# A nanobody against UPF0102 protein U2P91_02715

The target is UPF0102 protein U2P91_02715, from Eubacteriales.

Target sequence: MKTHNLKKGKAGEALAVTFLENINHRICQMNYKKPSGEIDLITQDGDTLVFVEVKYRKNLDYGYPREAVNRAKQKRIAKTALWYLKEKQLDDVSVRFDVIEIYYGLDGEQVINHFENAFSF

Starting nanobody, numbered sequentially along the chain: QVQLVESGGGLVQPGGSLRLSCAASGFPIDDFLMSWVRQAPGEGFEWVSSIFDDEIFHDGDSAKGRFTTSRDDAKNTLYLQMSNLQPEDTGVYYCATRPLGARRRDFDSWGQGTQVTVSS

Co-folded model of the target and the binder:
């Protein structure tokens, strides 16, 4: 199994980009960083601006529970998203926070789960 | 039930100061995007400032140092400290919240507003 490739982040982000483009998201920016935090992907889904966290799920086949993005991480993402909106002067847009979860099953199959509107405030 | 109650408005002379308060109930304000919005007579709504977690965002006029936004989480209260007030600042001041991560862009909850009148 090649879990260390997904842990490096780049492979996971590339998979997420391909997945999102296949469902008609337009990629606006990748790896947006501010002192408040980092956003892995920023996309457009119709008239909605989507802030995407890309996660690798560990230990799926050994009963390890799926980990949610904890509230502290959610706040860092949200603060960083607010800075993006201000920087781009986007004061009247719909926004959404999504999570993409990536893992390999026991047979090596690649699984991508997309959780729309995974958290809000 | 979510409630926002503004207070602290009044009549002041040009150059004066006011501190507006917004008491929130039904939700913890430290988990929400909280905003100050004002409306001058006969005009639309104008965003003044927002606070989320430990970040404060201001409109350009507010960023010039006349208005300071703060939050007291223990009292669940949002504040707007206004200084060097001018007649153009006259209007009704609202605190408002909107969901961050909802599909709508409109504010979900508004207070009743507090009148600020700056006049000689």
């Amino acid at each position: 199994m090649k879990t260390h490739n997904l842990k490096k982040g780049k492979a996971g982000e590339a998979l997420a980009v391909t997945f999102l483009e296949n469902i008609n998201h337009r990629i606006c920016q990748m790896n947006y960083k501010k002192p408040s935090g980092e956003i892995d992907l920023i996309t457009q889904d119709g008239d909605t601006l989507v802030f995407v966290e890309v996660k690798y799920r560990k230990n799926l086949d050994y009963g390890y529970p799926r980990e949610a993005v904890n509230r502290a991480k959610q706040k860092r993402i949200a603060k960083t998203a607010l800075w993006y909106l201000k920087e781009k002067q986007l004061d009247d847009v719909s926004v959404r926070f999504d999570v993409i979860e990536i893992y390999y099953g026991l047979d090596g199959e690649q699984v991508i789960n997309h959780f729309e509107n995974a958290f809000s405030f | 039930q979510v409630q926002l109650v503004e207070s602290g408005g009044g009549l002041v002379q040009p150059g004066g100061s006011l501190r507006l308060s917004c008491a929130a109930s039904g939700f913890p304000i430290d988990d929400f995007l909280m905003s100050w919005v004002r409306q001058a007579p006969g005009e639309g709504f104008e965003w003044v400032s927002s606070i989320f977690d430990d970040e404060i965002f201001h409109d350009g006029d507010s960023a010039k140092g006349r208005f300071t936004t703060s939050r007291d989480d223990a009292k669940n209260t949002l504040y707007l400290q206004m200084s060097n007030l001018q007649p153009e600042d006259t209007g009704v001041y609202y605190c408002a919240t909107r969901p961050l991560g909802a599909r709508r862009r409109d504010f979900d909850s508004w207070g009743q507003g507090t009148q600020v009148t700056v006049s000689s």

All structures and outcomes here are computed predictions, not laboratory measurements.

## The three CDR loops

Round 1. Is D31S/D53L, in CDR1 and CDR2, a neutral change for predicted binding?

Result: No, it is predicted to be highly detrimental. In the starting design, binder Asp31 forms salt bridges with target Arg71 and Lys75, and binder Asp53 with target Lys79. Serine and leucine remove both negative charges, and the variant has no reliable modelled placement. Lost charge pairing is a likely cause, though the substitutions cannot be judged separately.

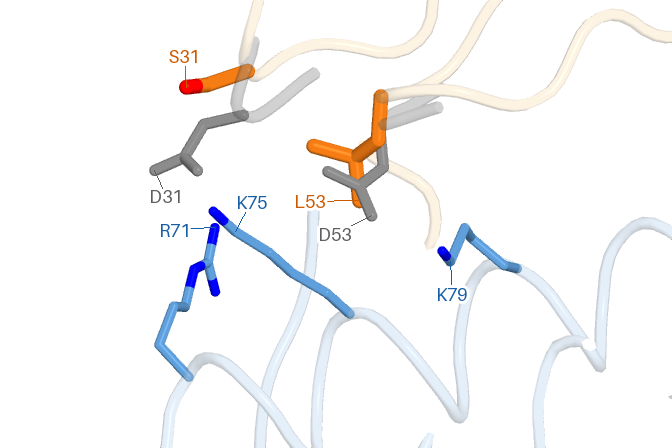
D31S/D53L near target Arg71, Lys75 and Lys79, with old side chains in gray, new ones in orange and target residues in blue. Dashes in these pictures mark polar contacts in a single prediction; the description keeps to bonds found in a majority of the models.

Round 2. Does D54I/R103F, in CDR2 and CDR3, raise predicted binding?

Result: It doesn't; predicted binding falls sharply. Binder Asp54 makes another salt bridge to target Lys79, which isoleucine cannot replace, while binder Arg103 only grazes target Ser94. The variant's position on the target is uncertain, and either substitution could be responsible.

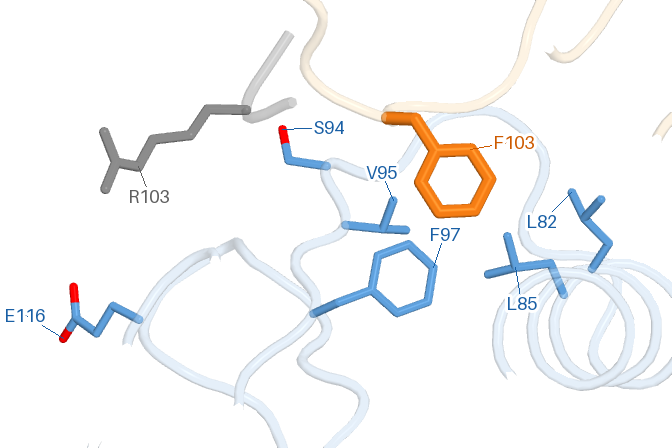
R103F, overlaid on the earlier design's pose, near target Leu82, Leu85, Ser94, Val95 and Phe97.

Round 3. Does F57W/G101I, in CDR2 and CDR3, compromise predicted binding?

Result: Yes, predicted binding is severely compromised. Binder Phe57 rests against target Leu82 and Trp83, and binder Gly101 lies lightly along target Val95, Arg96, Phe97, Asn117 and Ser120. Both replacements add bulk, so crowding is plausible, but no dependable binding arrangement emerges to show where.

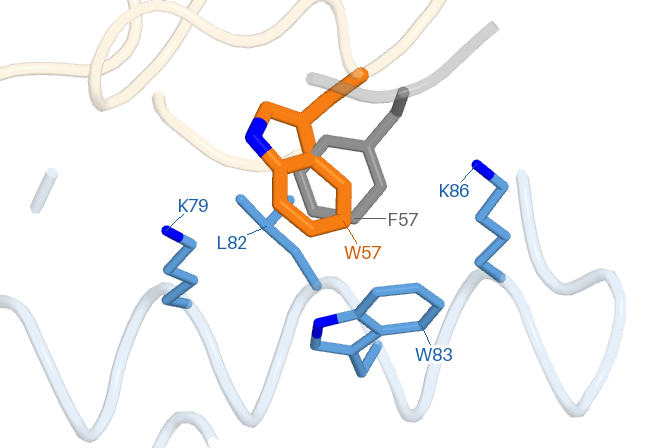
F57W near target Lys79, Leu82, Trp83 and Lys86.

Round 4. Is D106P, in CDR3, neutral as far as predicted binding goes?

Result: No, it is predicted to be beneficial, and D106P enters the parent sequence, the best design so far. Neither aspartate nor proline holds a lasting contact with the target here, so contacts do not explain the gain. Proline restricts the backbone and may steady the loop.

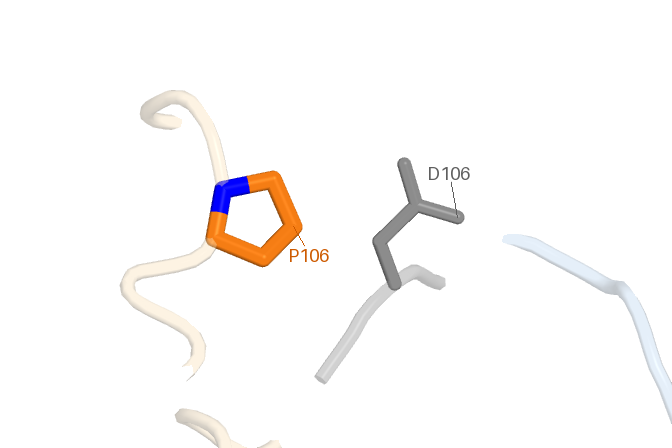
D106P, with the old binder overlaid on the new pose and no target residue near enough to draw.

Round 5. Does P99E, also in CDR3, raise predicted binding?

Result: It doesn't; it lowers the prediction, and Pro99 stays. The binder's proline only brushes target Phe121, whereas glutamate lies against it. The extra contact may not make up for losing proline's rigidity or for placing a charge beside an aromatic ring.

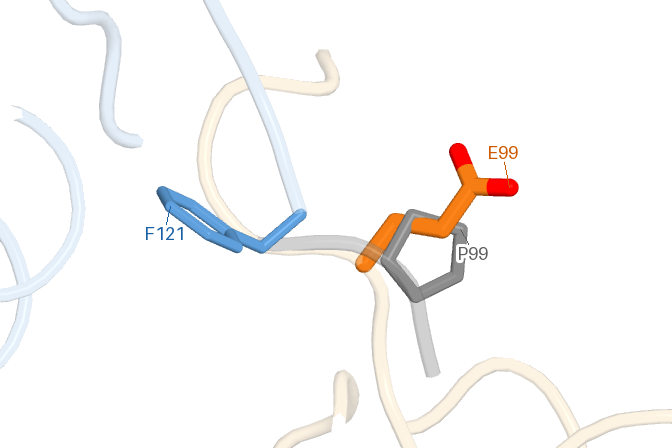
P99E beside target Phe121.

## CDR2 position 58 and CDR3 position 103

Round 6. Does H58P compromise predicted binding?

Result: No, predicted binding is about the same, and the parent sequence stands. Binder residue 58 hydrogen-bonds to target Lys86 through its backbone, and proline preserves that bond. Elsewhere, binder Ala102 gains packing and a backbone hydrogen bond with target Asn117, while binder Glu55 stops packing against target Lys79.

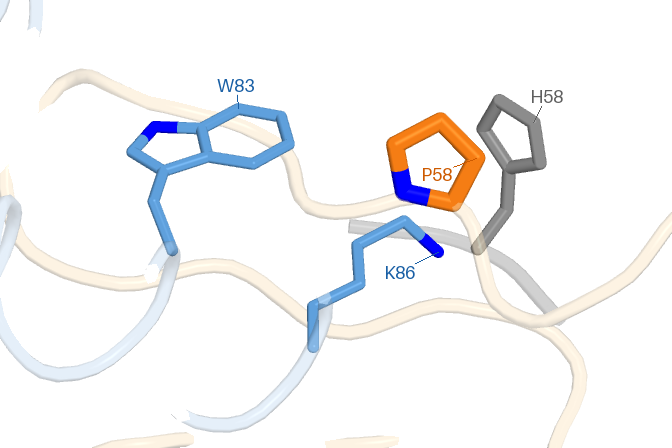
H58P near target Trp83 and Lys86.

Round 7. Is H58P/R103G a neutral change for predicted binding?

Result: Yes, it is predicted to be roughly neutral, and neither substitution is kept. Binder Pro58 again retains the bond to target Lys86, and binder Glu55 again loses its packing against target Lys79. Where binder Arg103 skims target Asn117, glycine makes a backbone hydrogen bond to it, without an overall gain.

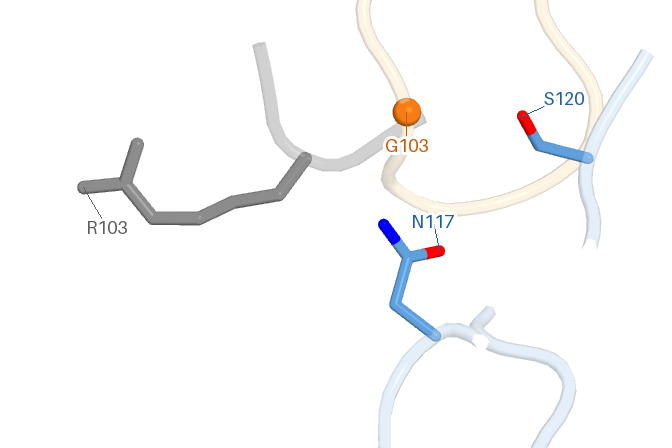
R103G near target Asn117 and Ser120, with the old binder overlaid on the new pose.

## CDR1 and the middle of CDR3

Round 8. Does D30S/G101D raise predicted binding?

Result: It doesn't; predicted binding drops steeply. Binder residue 30 just grazes target Lys75 either way, while Asp101 presses against target Val95, putting a charge beside a hydrophobic side chain. Binder Leu100, Arg103 and Arg104 gain contacts with target Ala78, Leu85 and Asp47, respectively, the last a salt bridge. However, binder Phe32 loses target Phe121, and binder Leu33 loses target Leu82. This suggests a shifted fit, though neither substitution is tested alone.

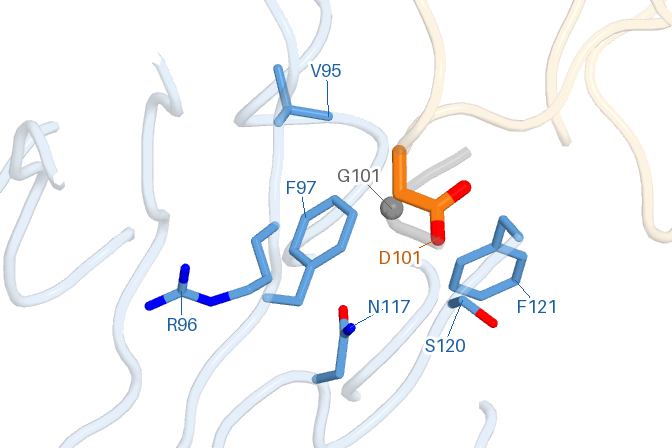
G101D near target Val95, Arg96, Phe97, Asn117, Ser120 and Phe121.

Round 9. Does L33F, in CDR1, compromise predicted binding?

Result: Yes, predicted binding suffers badly, so Leu33 stays. Both leucine and phenylalanine sit against target Leu82, leaving the loss unexplained by contacts. The larger, rigid ring may fit this space less well.

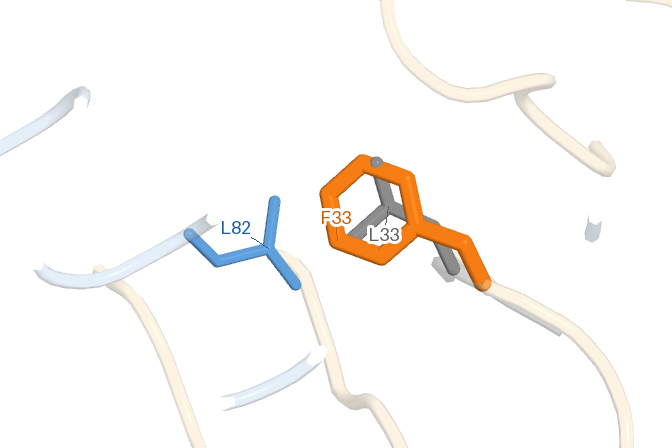
L33F beside target Leu82.

Round 10. Is F32A/A102G neutral as far as predicted binding goes?

Result: No, it improves the prediction, and both substitutions join D106P in the parent sequence. Shortening binder Phe32 gives up its packing against target Phe121. Binder Gly102 stays lightly in touch with target Val95 and Asn117 but leaves Ser120, and binder His58 loses its hydrogen bond to target Lys86. These losses do not explain the gain. Smaller residues may let the loops settle better, but neither substitution can be credited alone.

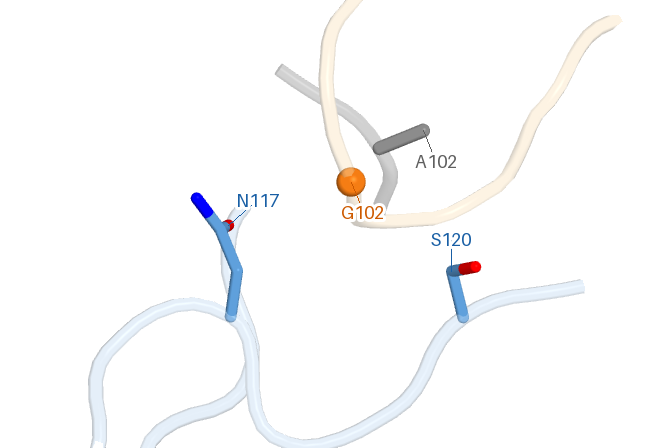
A102G near target Asn117 and Ser120.

## CDR2 and the glycine-bearing stretch of CDR3

Round 11. Does H58P raise predicted binding in this new parent sequence?

Result: It doesn't; predicted binding is essentially flat, and His58 remains. The binder's histidine now makes only glancing contact with target Lys86, and proline restores the backbone hydrogen bond. That bond appears to count for little.

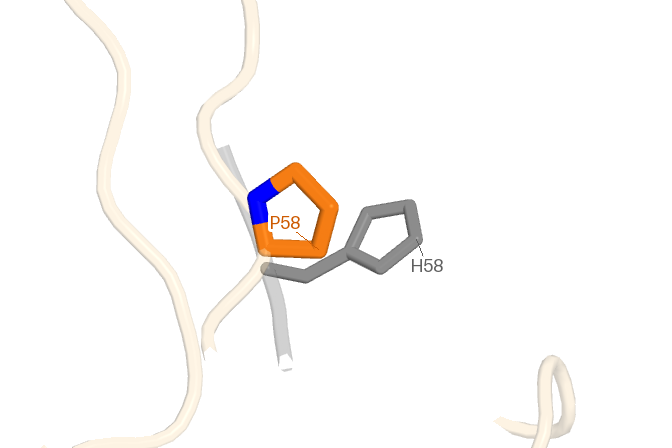
H58P, with no target residue near enough to draw.

Round 12. Does G101Y compromise predicted binding?

Result: Yes, predicted binding is greatly weakened, and the substitution is dropped. Binder Gly101 skims target Val95, Arg96, Phe97 and Ser120. Tyrosine instead lies against target Ser120 and Phe121, while neighboring binder Leu100 loses its packing with target Phe97. The ring probably disturbs the loop's close fit, at the cost of a hydrophobic contact.

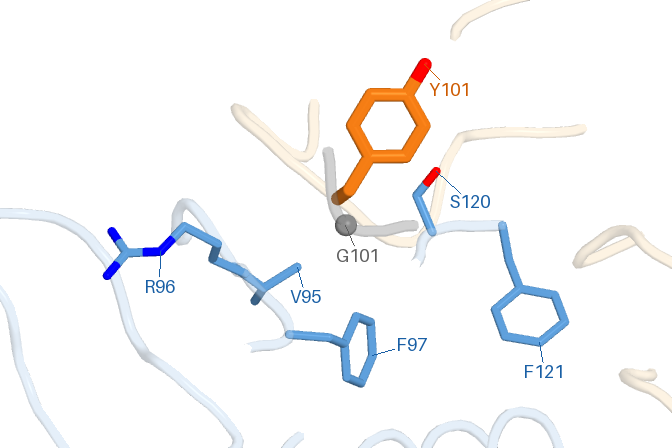
G101Y near target Val95, Arg96, Phe97, Ser120 and Phe121.

Round 13. Is F52H, in CDR2, a neutral change for predicted binding?

Result: No, the predicted loss is large, and Phe52 stays. This binder ring nestles among Lys75, Ala78, Lys79 and Leu82 of a target helix and also meets target Phe121. With histidine, the complex cannot be modelled with confidence. A smaller, more polar ring probably suits this patch of hydrophobic side chains and lysine stems poorly.

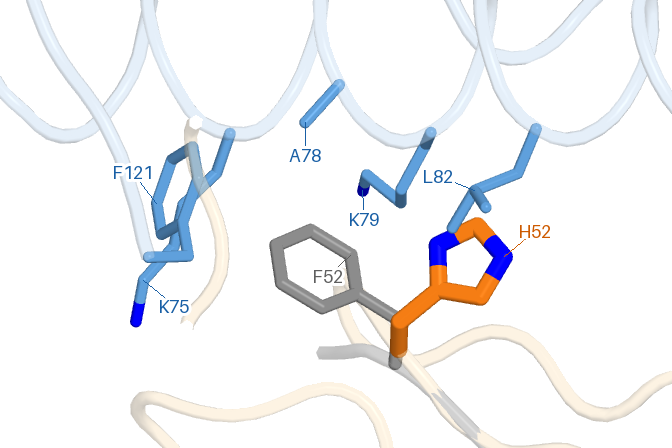
F52H, overlaid on the earlier design's pose, near target Lys75, Ala78, Lys79, Leu82 and Phe121.

Round 14. Does G101A raise predicted binding?

Result: It doesn't; predicted binding declines, though less than with tyrosine, and Gly101 stays. Alanine turns glycine's light contacts with target Phe97 and Ser120 into firmer packing. Since every variant with a side chain here fares worse, the loop probably needs glycine's small size or backbone freedom.

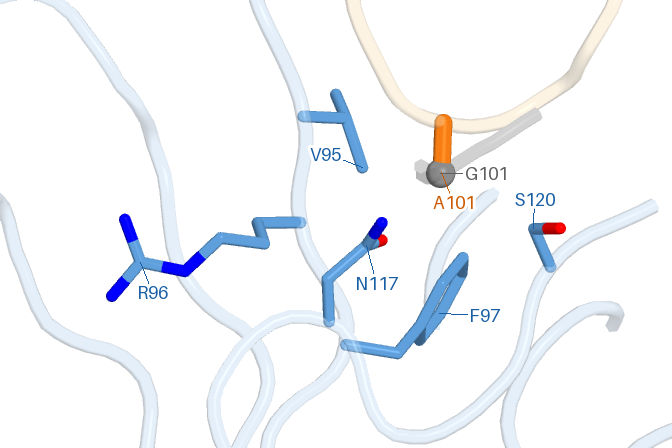
G101A near target Val95, Arg96, Phe97, Asn117 and Ser120.

Round 15. Does R103G on its own compromise predicted binding?

Result: It doesn't; it strengthens predicted binding and is kept. Binder Arg103 has no persistent target contact, whereas Gly103 hydrogen-bonds through its backbone to target Ser94 and to the backbone of target Val95. Binder Pro106 also comes to rest against target Asp92. Glycine may let the loop lie closer along this target strand. The same substitution brings no gain in round 7, with H58P and without F32A/A102G, so its value seems to depend on the surrounding sequence.

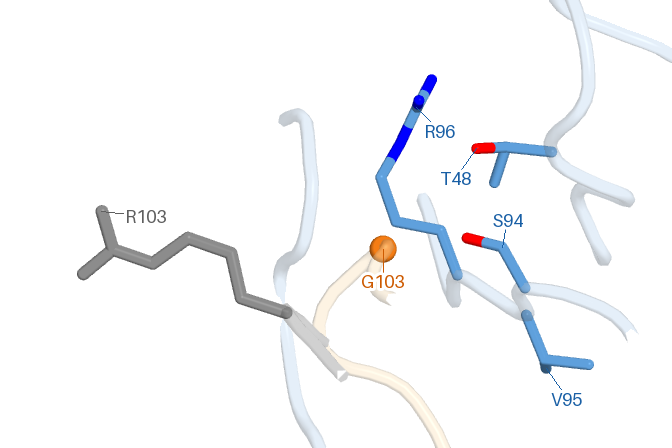
R103G near target Thr48, Ser94, Val95 and Arg96, with the old binder overlaid on the new pose.

## What the target wants from a binder

The best design carries F32A/A102G/R103G/D106P. It is predicted to bind far better than the starting nanobody, and its interface is modelled with confidence.

Final sequence: QVQLVESGGGLVQPGGSLRLSCAASGFPIDDALMSWVRQAPGEGFEWVSSIFDDEIFHDGDSAKGRFTTSRDDAKNTLYLQMSNLQPEDTGVYYCATRPLGGGRRPFDSWGQGTQVTVSS

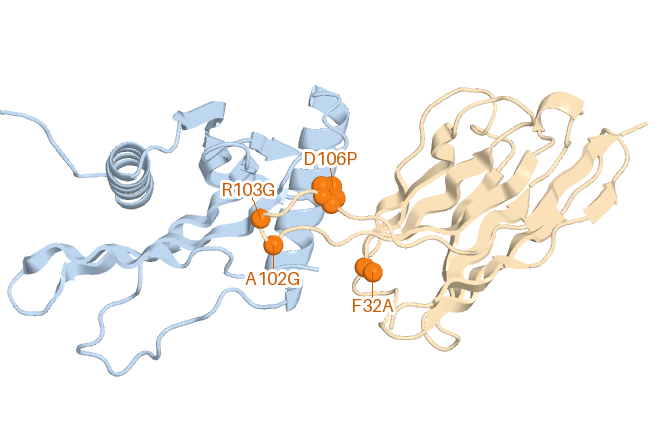
The whole final complex, with the target in pale blue, the binder in pale orange and the side chains that differ from the start as orange spheres.

The predictions favor acidic side chains facing the target's basic helix: binder Asp31 pairs with target Arg71 and Lys75, and binder Asp53 and Asp54 with target Lys79. The evidence comes from these contacts and from double substitutions, so each aspartate's share is unknown. Binder Glu55 adds a hydrogen bond to target Trp83, and binder Arg98 forms salt bridges with target Asp91 and Asp92.

They also favor well-fitted hydrophobic side chains around target Leu82, supplied by binder Leu33, Phe52, Phe57 and Leu100. Phe52 and Leu100 reach target Phe121 as well, and Leu100 meets target Phe97.

In CDR3, they favor prolines at 99 and 106 and glycines at 101 to 103, with the backbone of Gly102 and Gly103 hydrogen-bonding to that of target Val95. Binder position 58 accepts histidine or proline.

The predictions argue against stripping the acidic charges, enlarging Leu33, making Phe52 polar, putting glutamate at 99 or adding a side chain at 101, even when a substitution creates new contacts.